# Side-chain replacements in a minibinder against 4a-hydroxytetrahydrobiopterin dehydratase

The binder covers a mostly helical surface of 4a-hydroxytetrahydrobiopterin dehydratase from Bacillaceae, reaching across to the target's N-terminal loop. Leucines, a phenylalanine and a histidine lie in this patch, along with charged and amide side chains. The binder is a helical miniprotein of 94 residues. None of these designs has been made or assayed; all structures and binding effects are predictions.

Target sequence: MATLPVETIVTHISKFPGWKHVGNTSVTKNFSFSSFEKMGHFVYLVTQYTEKEEHYPQISITNFDVSISLSTASASGVTGKDLLVAQRINQIEYTVKSL

Starting binder: QDPAVAVARSFSRRDAIRYFGNLWIQEPDPAVRRRARRTARRLVRRLRRRGFRPSRRFRRLVAGLAVVWFSAGEVPSEAVLEEAVRALARLLRQ

Backbone model:
Amino acid sequence: MATLPVETIVTHISKFPGWKHVGNTSVTKNFSFSSFEKMGHFVYLVTQYTEKEEHYPQISITNFDVSISLSTASASGVTGKDLLVAQRINQIEYTVKSL
Amino acid sequence: QDPAVAVARSFSRRDAIRYFGNLWIQEPDPAVRRRARRTARRLVRRLRRRGFRPSRRFRRLVAGLAVVWFSAGEVPSEAVLEEAVRALARLLRQ
């Protein structure tokens, strides 16, 4: 897989609220939840999905906030897999916040 | 910037189908949805004139690609979008 150029990343993440790019090396988003339980449920669903994809984000948890960073190690940057995973993580966020 | 090359080299076939396949369906802005659908029909018709045999499912993927482009701050020319569609068609063997 080849890395995406920055302009392409910007174009695509414009559809995914809250995602930001770091050059073309990663895309990242901070999530905030109304309760510790909702935060835990979100992290569980994210880890369940990313395990099935065999594509593992960096995840940091502080209080009720979760920071997620995506990149493709074998490509040393952002690929389409990272965009697909970001799209799905936003769907998971919506699901958790709708409960 | 070469969106045709980026699509062809940066998505697996399986990932491209999943990623683009839901973008049009999930677009909440009806004006963007209509514009993307119209653009997809036009671009797929051009592909057929060039000898490609795109499936009905492929049109949805092209509509998803168009949603991404119409949501960008600076929308590329239709020629650039058409090149990206041809690259997607080759990736998916349409």

Each candidate carries one or two replacements in the binder and is compared with the parent, the best design up to that point.

## R9L/Y19W

R9L/Y19W is a much poorer predicted binder than the parent. In the parent, Arg9 of helix 1 makes a backbone hydrogen bond with target Ala2. Tyr19 of helix 2 lies against target His12, Phe16, Leu83, Leu84 and Gln87, and hydrogen bonds to His12 and, through its backbone, Gln87. The candidate cannot be placed reliably on the target. Tryptophan may be too bulky for the tyrosine's site, but the effects of the two replacements cannot be separated.

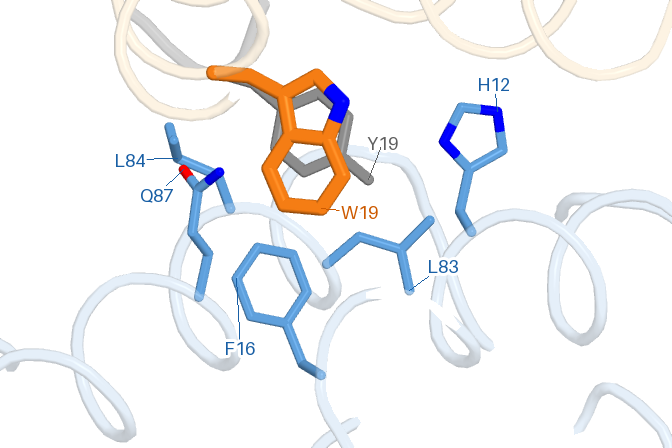
Y19W among target His12, Phe16, Leu83, Leu84 and Gln87, with the old side chain gray, the new one orange and target residues blue. Throughout, dashed lines are the polar contacts of just the one model drawn; only those that persist from model to model count as bonds in the text.

## F11H

F11H is expected to hurt binding severely. Binder Phe11, in the loop after helix 1, rests on target Gly80 and Leu83. Histidine hydrogen bonds to the Gly80 backbone and trades Leu83 for Leu84, while binder Asp15 stops packing against target Lys81. The added bond does not appear to compensate, which suggests that a polar ring suits this spot badly.

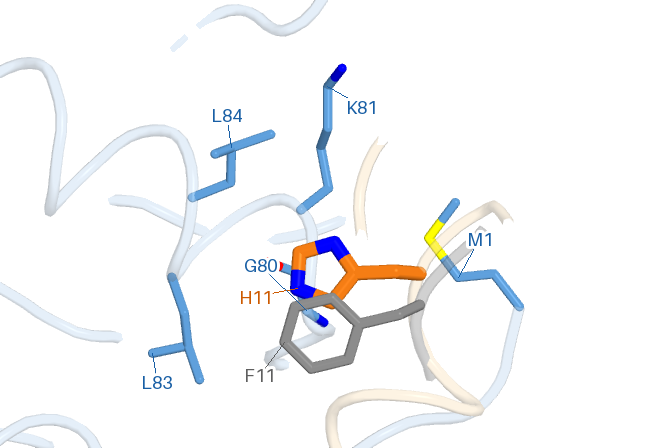
F11H beside target Gly80, Lys81, Leu83 and Leu84.

## R18E

R18E leaves predicted binding about the same, and the parent is retained. Arg18, in binder helix 2, forms a salt bridge with target Glu53 but sits near the positive Lys81. Glutamate pairs with target Arg88 instead and sits near the negative Glu53; both side chains touch target Leu84. On a surface of mixed charge, the reversal seems to exchange one balance of attraction and repulsion for another.

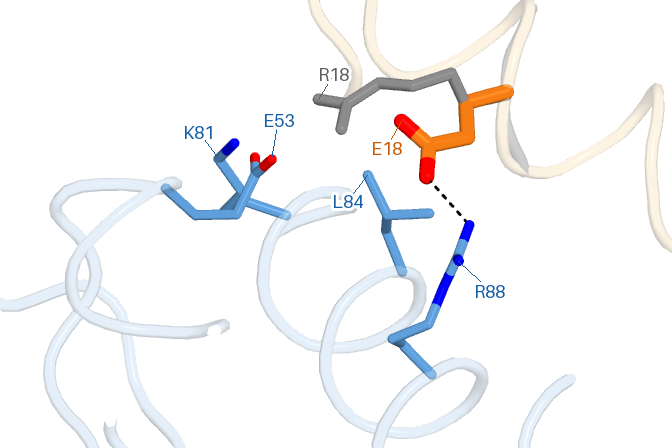
R18E with target Glu53, Lys81, Leu84 and Arg88.

## E27D

With E27D, the candidate is a far poorer predicted binder. Glu27, in the loop after binder helix 2, forms a salt bridge with target Lys15. Aspartate keeps it, and binder Arg14 gains another with target Glu53. The shorter side chain might strain the loop, but the contacts do not explain the loss.

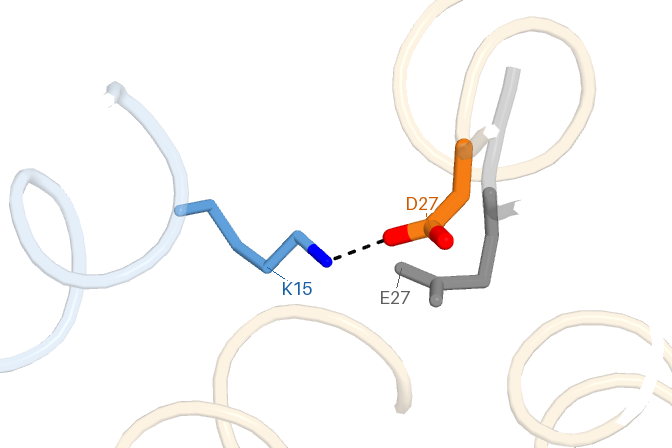
E27D next to target Lys15.

## R9V/F11R

R9V/F11R is expected to hurt greatly. The parent holds target Ala2 through the Arg9 backbone and target Gly80 and Leu83 through Phe11, whereas the candidate has no dependable binding position. Valine is less comfortable in a helix than arginine, and Arg11 brings charge to a nonpolar contact. Either could be responsible.

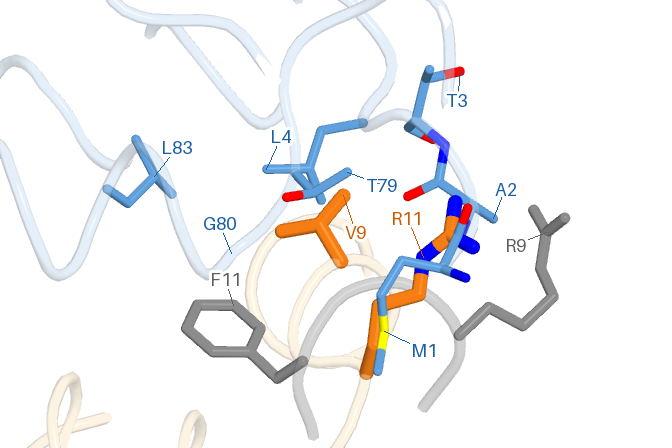
R9V/F11R laid onto the parent's pose, near target Ala2, Leu4, Gly80 and Leu83.

## F11M/W69Y

The F11M/W69Y candidate is a poorer predicted binder. Met11 keeps target Gly80 but loses Leu83. In helix 4, Trp69 leans on target Thr11, while the smaller tyrosine makes no lasting contact. Binder Ser10 also loses its hydrogen bonds to target Ala2 and Gly80, so the cost may be spread over several positions.

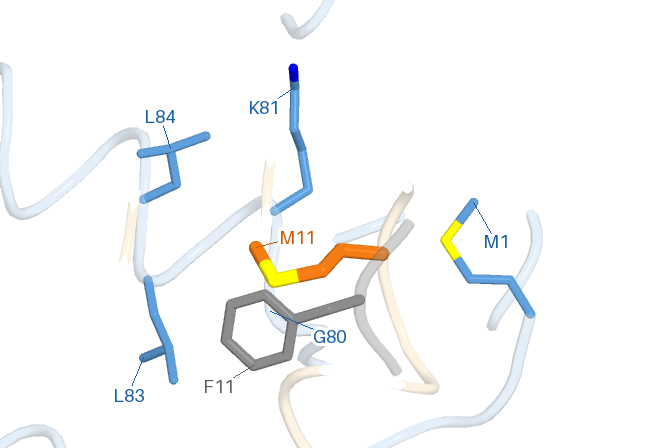
F11M near target Gly80, Lys81, Leu83 and Leu84.

## Q1M/F11Y

Q1M/F11Y gives a much poorer predicted binder. At the binder's N terminus, Met1 reaches target Pro5, where Gln1 has no stable partner. Tyr11 stays on target Gly80 but gives up Leu83. Its hydroxyl may be unwelcome there, although this pair does not isolate that effect.

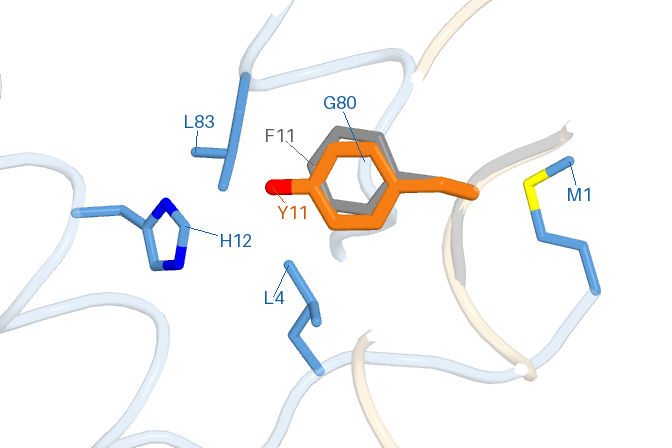
F11Y with target Leu4, His12, Gly80 and Leu83.

## S10G/E27M

Together, S10G/E27M are expected to hurt substantially. Ser10, at the end of binder helix 1, touches target Leu4 and hydrogen bonds to the backbones of Ala2 and Gly80. Glycine keeps only the Gly80 bond. Met27 merely grazes target Lys15, where glutamate forms a salt bridge. A looser helix end and the missing charge pair are both plausible causes.

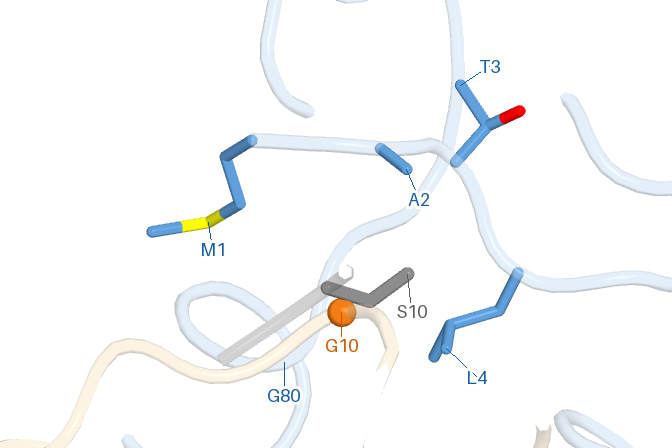
S10G beside target Ala2, Leu4 and Gly80.

## F11Y/Y19K

F11Y/Y19K is a far poorer predicted binder, and no trustworthy complex emerges. Lysine removes the ring that the parent sets against target His12, Phe16, Leu83 and Leu84, and would put a charge among largely nonpolar neighbors. The tyrosine facing target Gly80 may contribute too, since it also appears in the unfavorable Q1M/F11Y candidate.

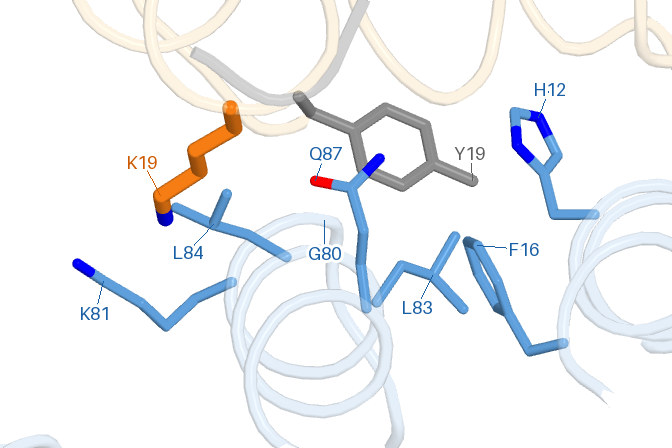
Y19K laid onto the parent's pose, among target His12, Phe16, Leu83, Leu84 and Gln87.

## S10K

On its own, S10K is expected to hurt badly. Lysine loses the serine's hydrogen bonds and its contact with target Leu4, and only brushes target Val6 and Gly80. The binder shifts on the surface, and its Asp15 no longer packs against target Lys81. A long, charged side chain probably cannot be accommodated so close to the target backbone.

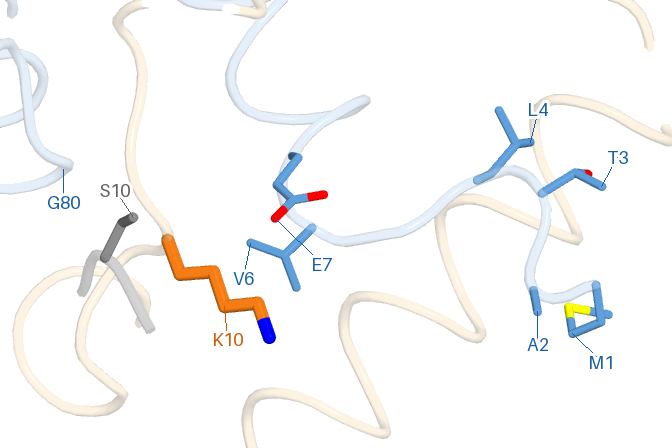
S10K near target Ala2, Leu4, Val6 and Gly80.

## F20Q

The replacement F20Q makes a much poorer predicted binder. Phe20 of helix 2 lies against target His12 in the parent; with glutamine, the binder's placement becomes uncertain. The ring may both cover His12 and support the binder's own helical packing, roles that a flexible amide would fill poorly.

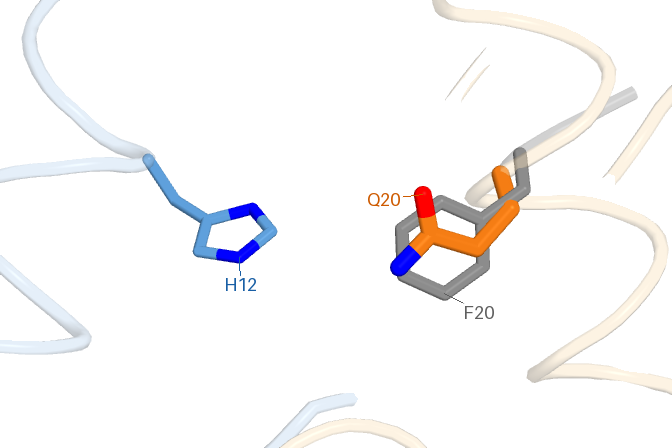
F20Q next to target His12.

## S10H

S10H is a far poorer predicted binder than the parent. Histidine preserves the serine's hydrogen bonds to target Ala2 and Gly80 and its contact with Leu4, and adds packing against Ala2. These contacts do not account for the result, though crowding by the ring is possible.

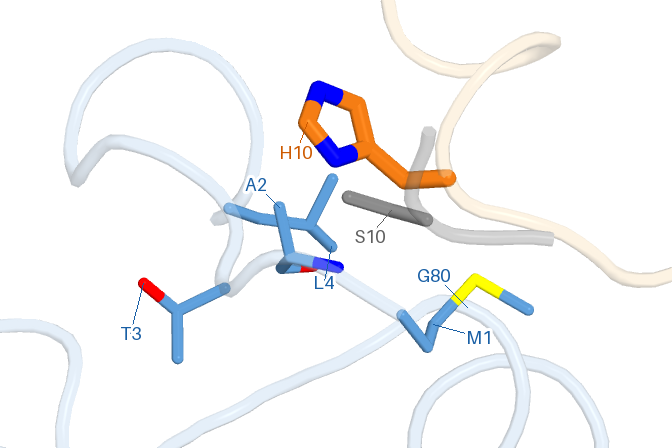
S10H with target Ala2, Leu4 and Gly80.

## R18E/Q26E

R18E/Q26E is a better predicted binder and becomes the parent. In helix 2, position 26 exchanges a hydrogen bond to target Gln91 for a salt bridge with Arg88. Glu18 stays on target Leu84 and removes the repulsion with Lys81, although it now faces Glu53 with a like charge. Binder Arg14 takes over the salt bridge to Glu53, and binder Asn22 gains a hydrogen bond to target Gln87 and contact with Arg88.

Because R18E alone is neutral, the gain appears to come from Q26E or from the combination. A more acidic helix plausibly complements target Lys81 and Arg88.

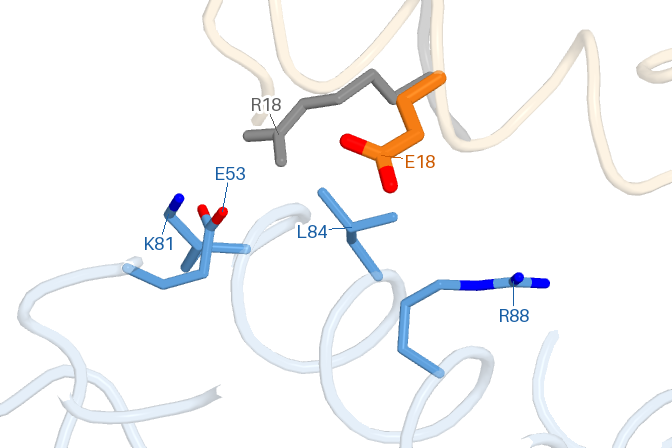
R18E among target Glu53, Lys81, Leu84 and Arg88.

## S10F/A72T

Added to the new parent, S10F/A72T is expected to hurt. Phe10 spreads over target Ala2, Thr3, Leu4 and Pro5 but loses the serine's hydrogen bonds. In helix 4, Ala72 sits against target Thr11, whereas threonine only skims Thr11 and Ser14. The wider nonpolar contact apparently fails to offset these losses.

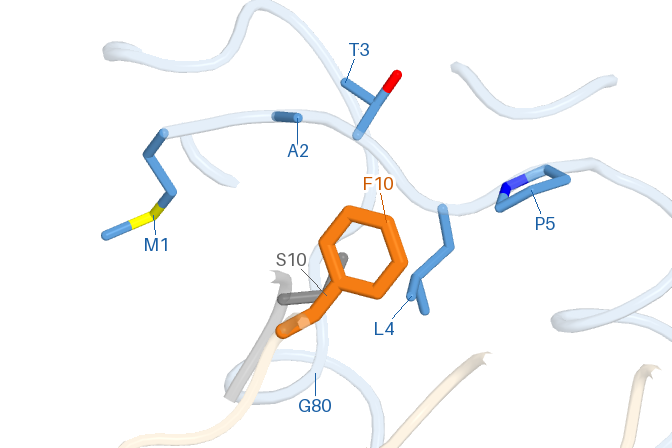
S10F beside target Ala2, Thr3, Leu4, Pro5 and Gly80.

## E27G/S71A

E27G/S71A yields a much poorer predicted binder, with no well-defined position on the target. The parent holds target Lys15 by a salt bridge from Glu27 and a hydrogen bond from Ser71 of helix 4. The replacements remove both polar groups, probably leaving the lysine without a partner, and glycine may also loosen the loop.

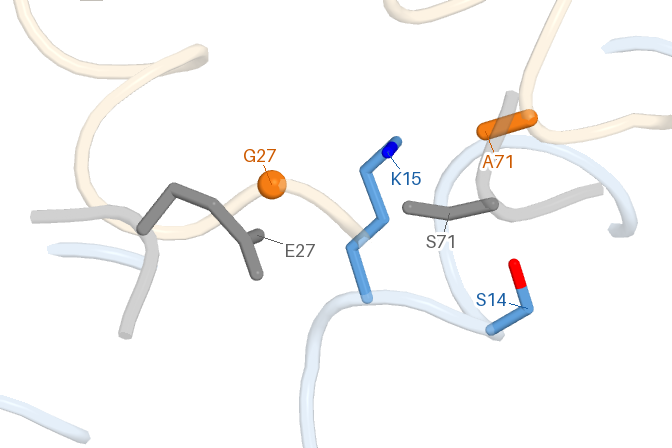
E27G/S71A near target Ser14 and Lys15.

## Y19W/V68F

Y19W/V68F is expected to hurt severely. Tyr19 and Val68 of the parent converge on target His12, with Val68, from helix 4, also touching Thr11. With both enlarged, the complex cannot be modelled with confidence. Overfilling around His12 is a reasonable explanation, though tryptophan at position 19 is never examined alone.

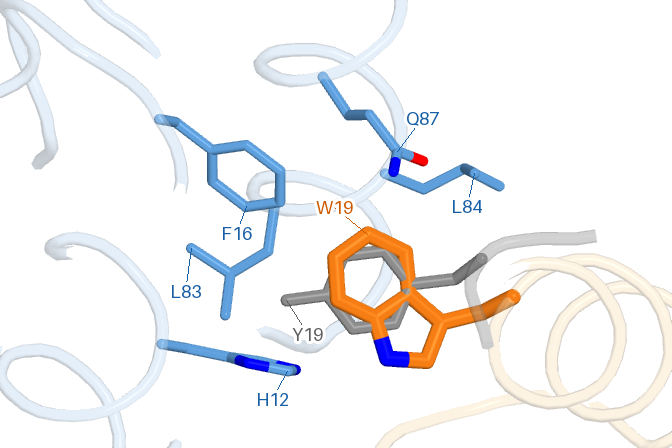
Y19W with target His12, Phe16, Leu83, Leu84 and Gln87.

## F11L

F11L is a much better predicted binder and is carried forward with R18E/Q26E. Leucine contacts target Gly80, just as Phe11 does in this parent, and the differences lie along helix 1. Binder Pro3 gains contact with target Thr11 and a backbone hydrogen bond to His12, and binder Val7 meets target Leu4. Meanwhile, binder Arg9 and Ser10 release target Ala2, and Ser10 leaves Leu4. The compact, branched side chain may allow helix 1 to settle more favorably against the target.

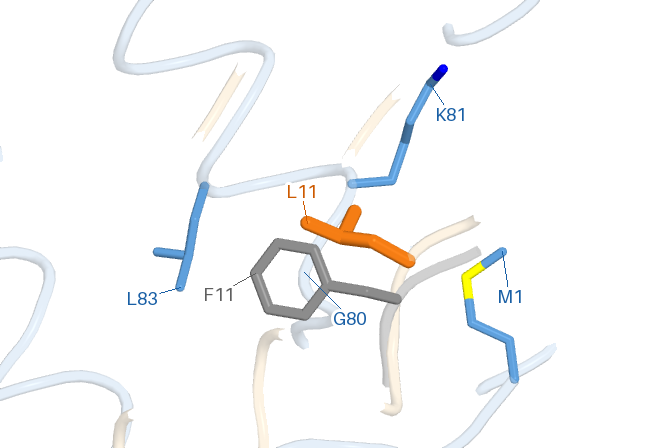
F11L beside target Met1, Gly80, Lys81 and Leu83.

## E26M/S71Y

The candidate with E26M/S71Y is a poorer predicted binder. In the current parent, Glu26 hydrogen bonds to target Gln91, but methionine finds no consistent partner. Tyr71 packs against and hydrogen bonds to target Lys15, which Ser71 now scarcely reaches, while binder Leu23 loses its contact with that lysine. The cost may come from the lost polar contact at position 26, from tyrosine displacing Leu23, or from both.

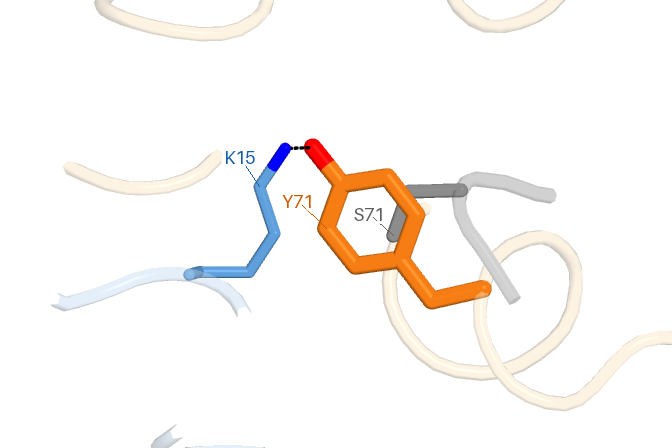
S71Y next to target Lys15.

## L11H

L11H is expected to hurt greatly, so leucine stays. Histidine still touches target Gly80, but binder Ser10 returns to target Ala2 and Leu4, and binder Pro3 loses its hydrogen bond to target His12. Binder Asn22 and Leu23 also lose packing against target Gln87 and Lys15, respectively, although binder Val67 picks up Lys15. Histidine seems to undo part of the arrangement that leucine permits, consistent with the earlier F11H result.

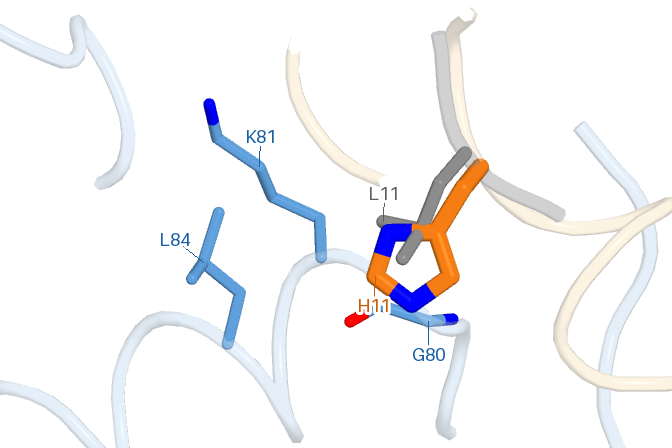
L11H near target Gly80, Lys81 and Leu84.

## F11L/R18E/Q26E

The best design overall carries F11L/R18E/Q26E. It is a far better predicted binder than the starting design, and its interface is modelled with confidence.

Final binder: QDPAVAVARSLSRRDAIEYFGNLWIEEPDPAVRRRARRTARRLVRRLRRRGFRPSRRFRRLVAGLAVVWFSAGEVPSEAVLEEAVRALARLLRQ

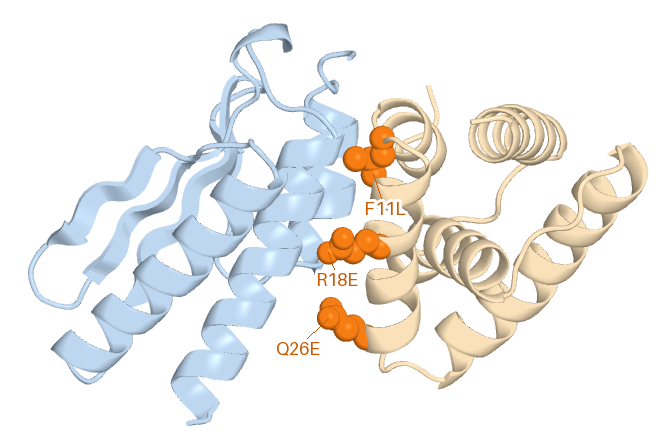
The final complex, with the target pale blue, the binder pale orange and the side chains of F11L/R18E/Q26E as orange spheres.

The predictions favor an interface built around binder helix 2. Tyr19 fills the site formed by target His12, Phe16, Leu83, Leu84 and Gln87, supported by binder Leu23 on target Lys15 and Phe16, and by binder Val68 on His12. Keeping Phe20 is favored over glutamine. Every candidate that replaces Tyr19 fares much worse, although each carries a second replacement.

Opposite target Gly80, the predictions favor a small hydrogen-bonding serine at binder position 10 and a compact, nonpolar leucine at 11, with binder Pro3 and Val7 lying against the target's N-terminal region. Histidine at either position and lysine at 10 are disfavored on their own. The other side chains tried there lose ground as parts of pairs.

Around this center, the favored side chains are polar and matched to the target's charges. Binder Arg14 pairs with target Glu53, Asp15 with Lys81, Glu18 with Arg88 and Glu27 with Lys15, while binder Asn22 and Glu26 hydrogen bond to target Gln87 and Gln91. Glutamates at 18 and 26 are expected to help together, and position 27 favors glutamate over the shorter aspartate. The predictions argue against stripping target Lys15 of its polar partners, crowding target His12, or placing polar rings against target Gly80, even where such a ring adds a contact.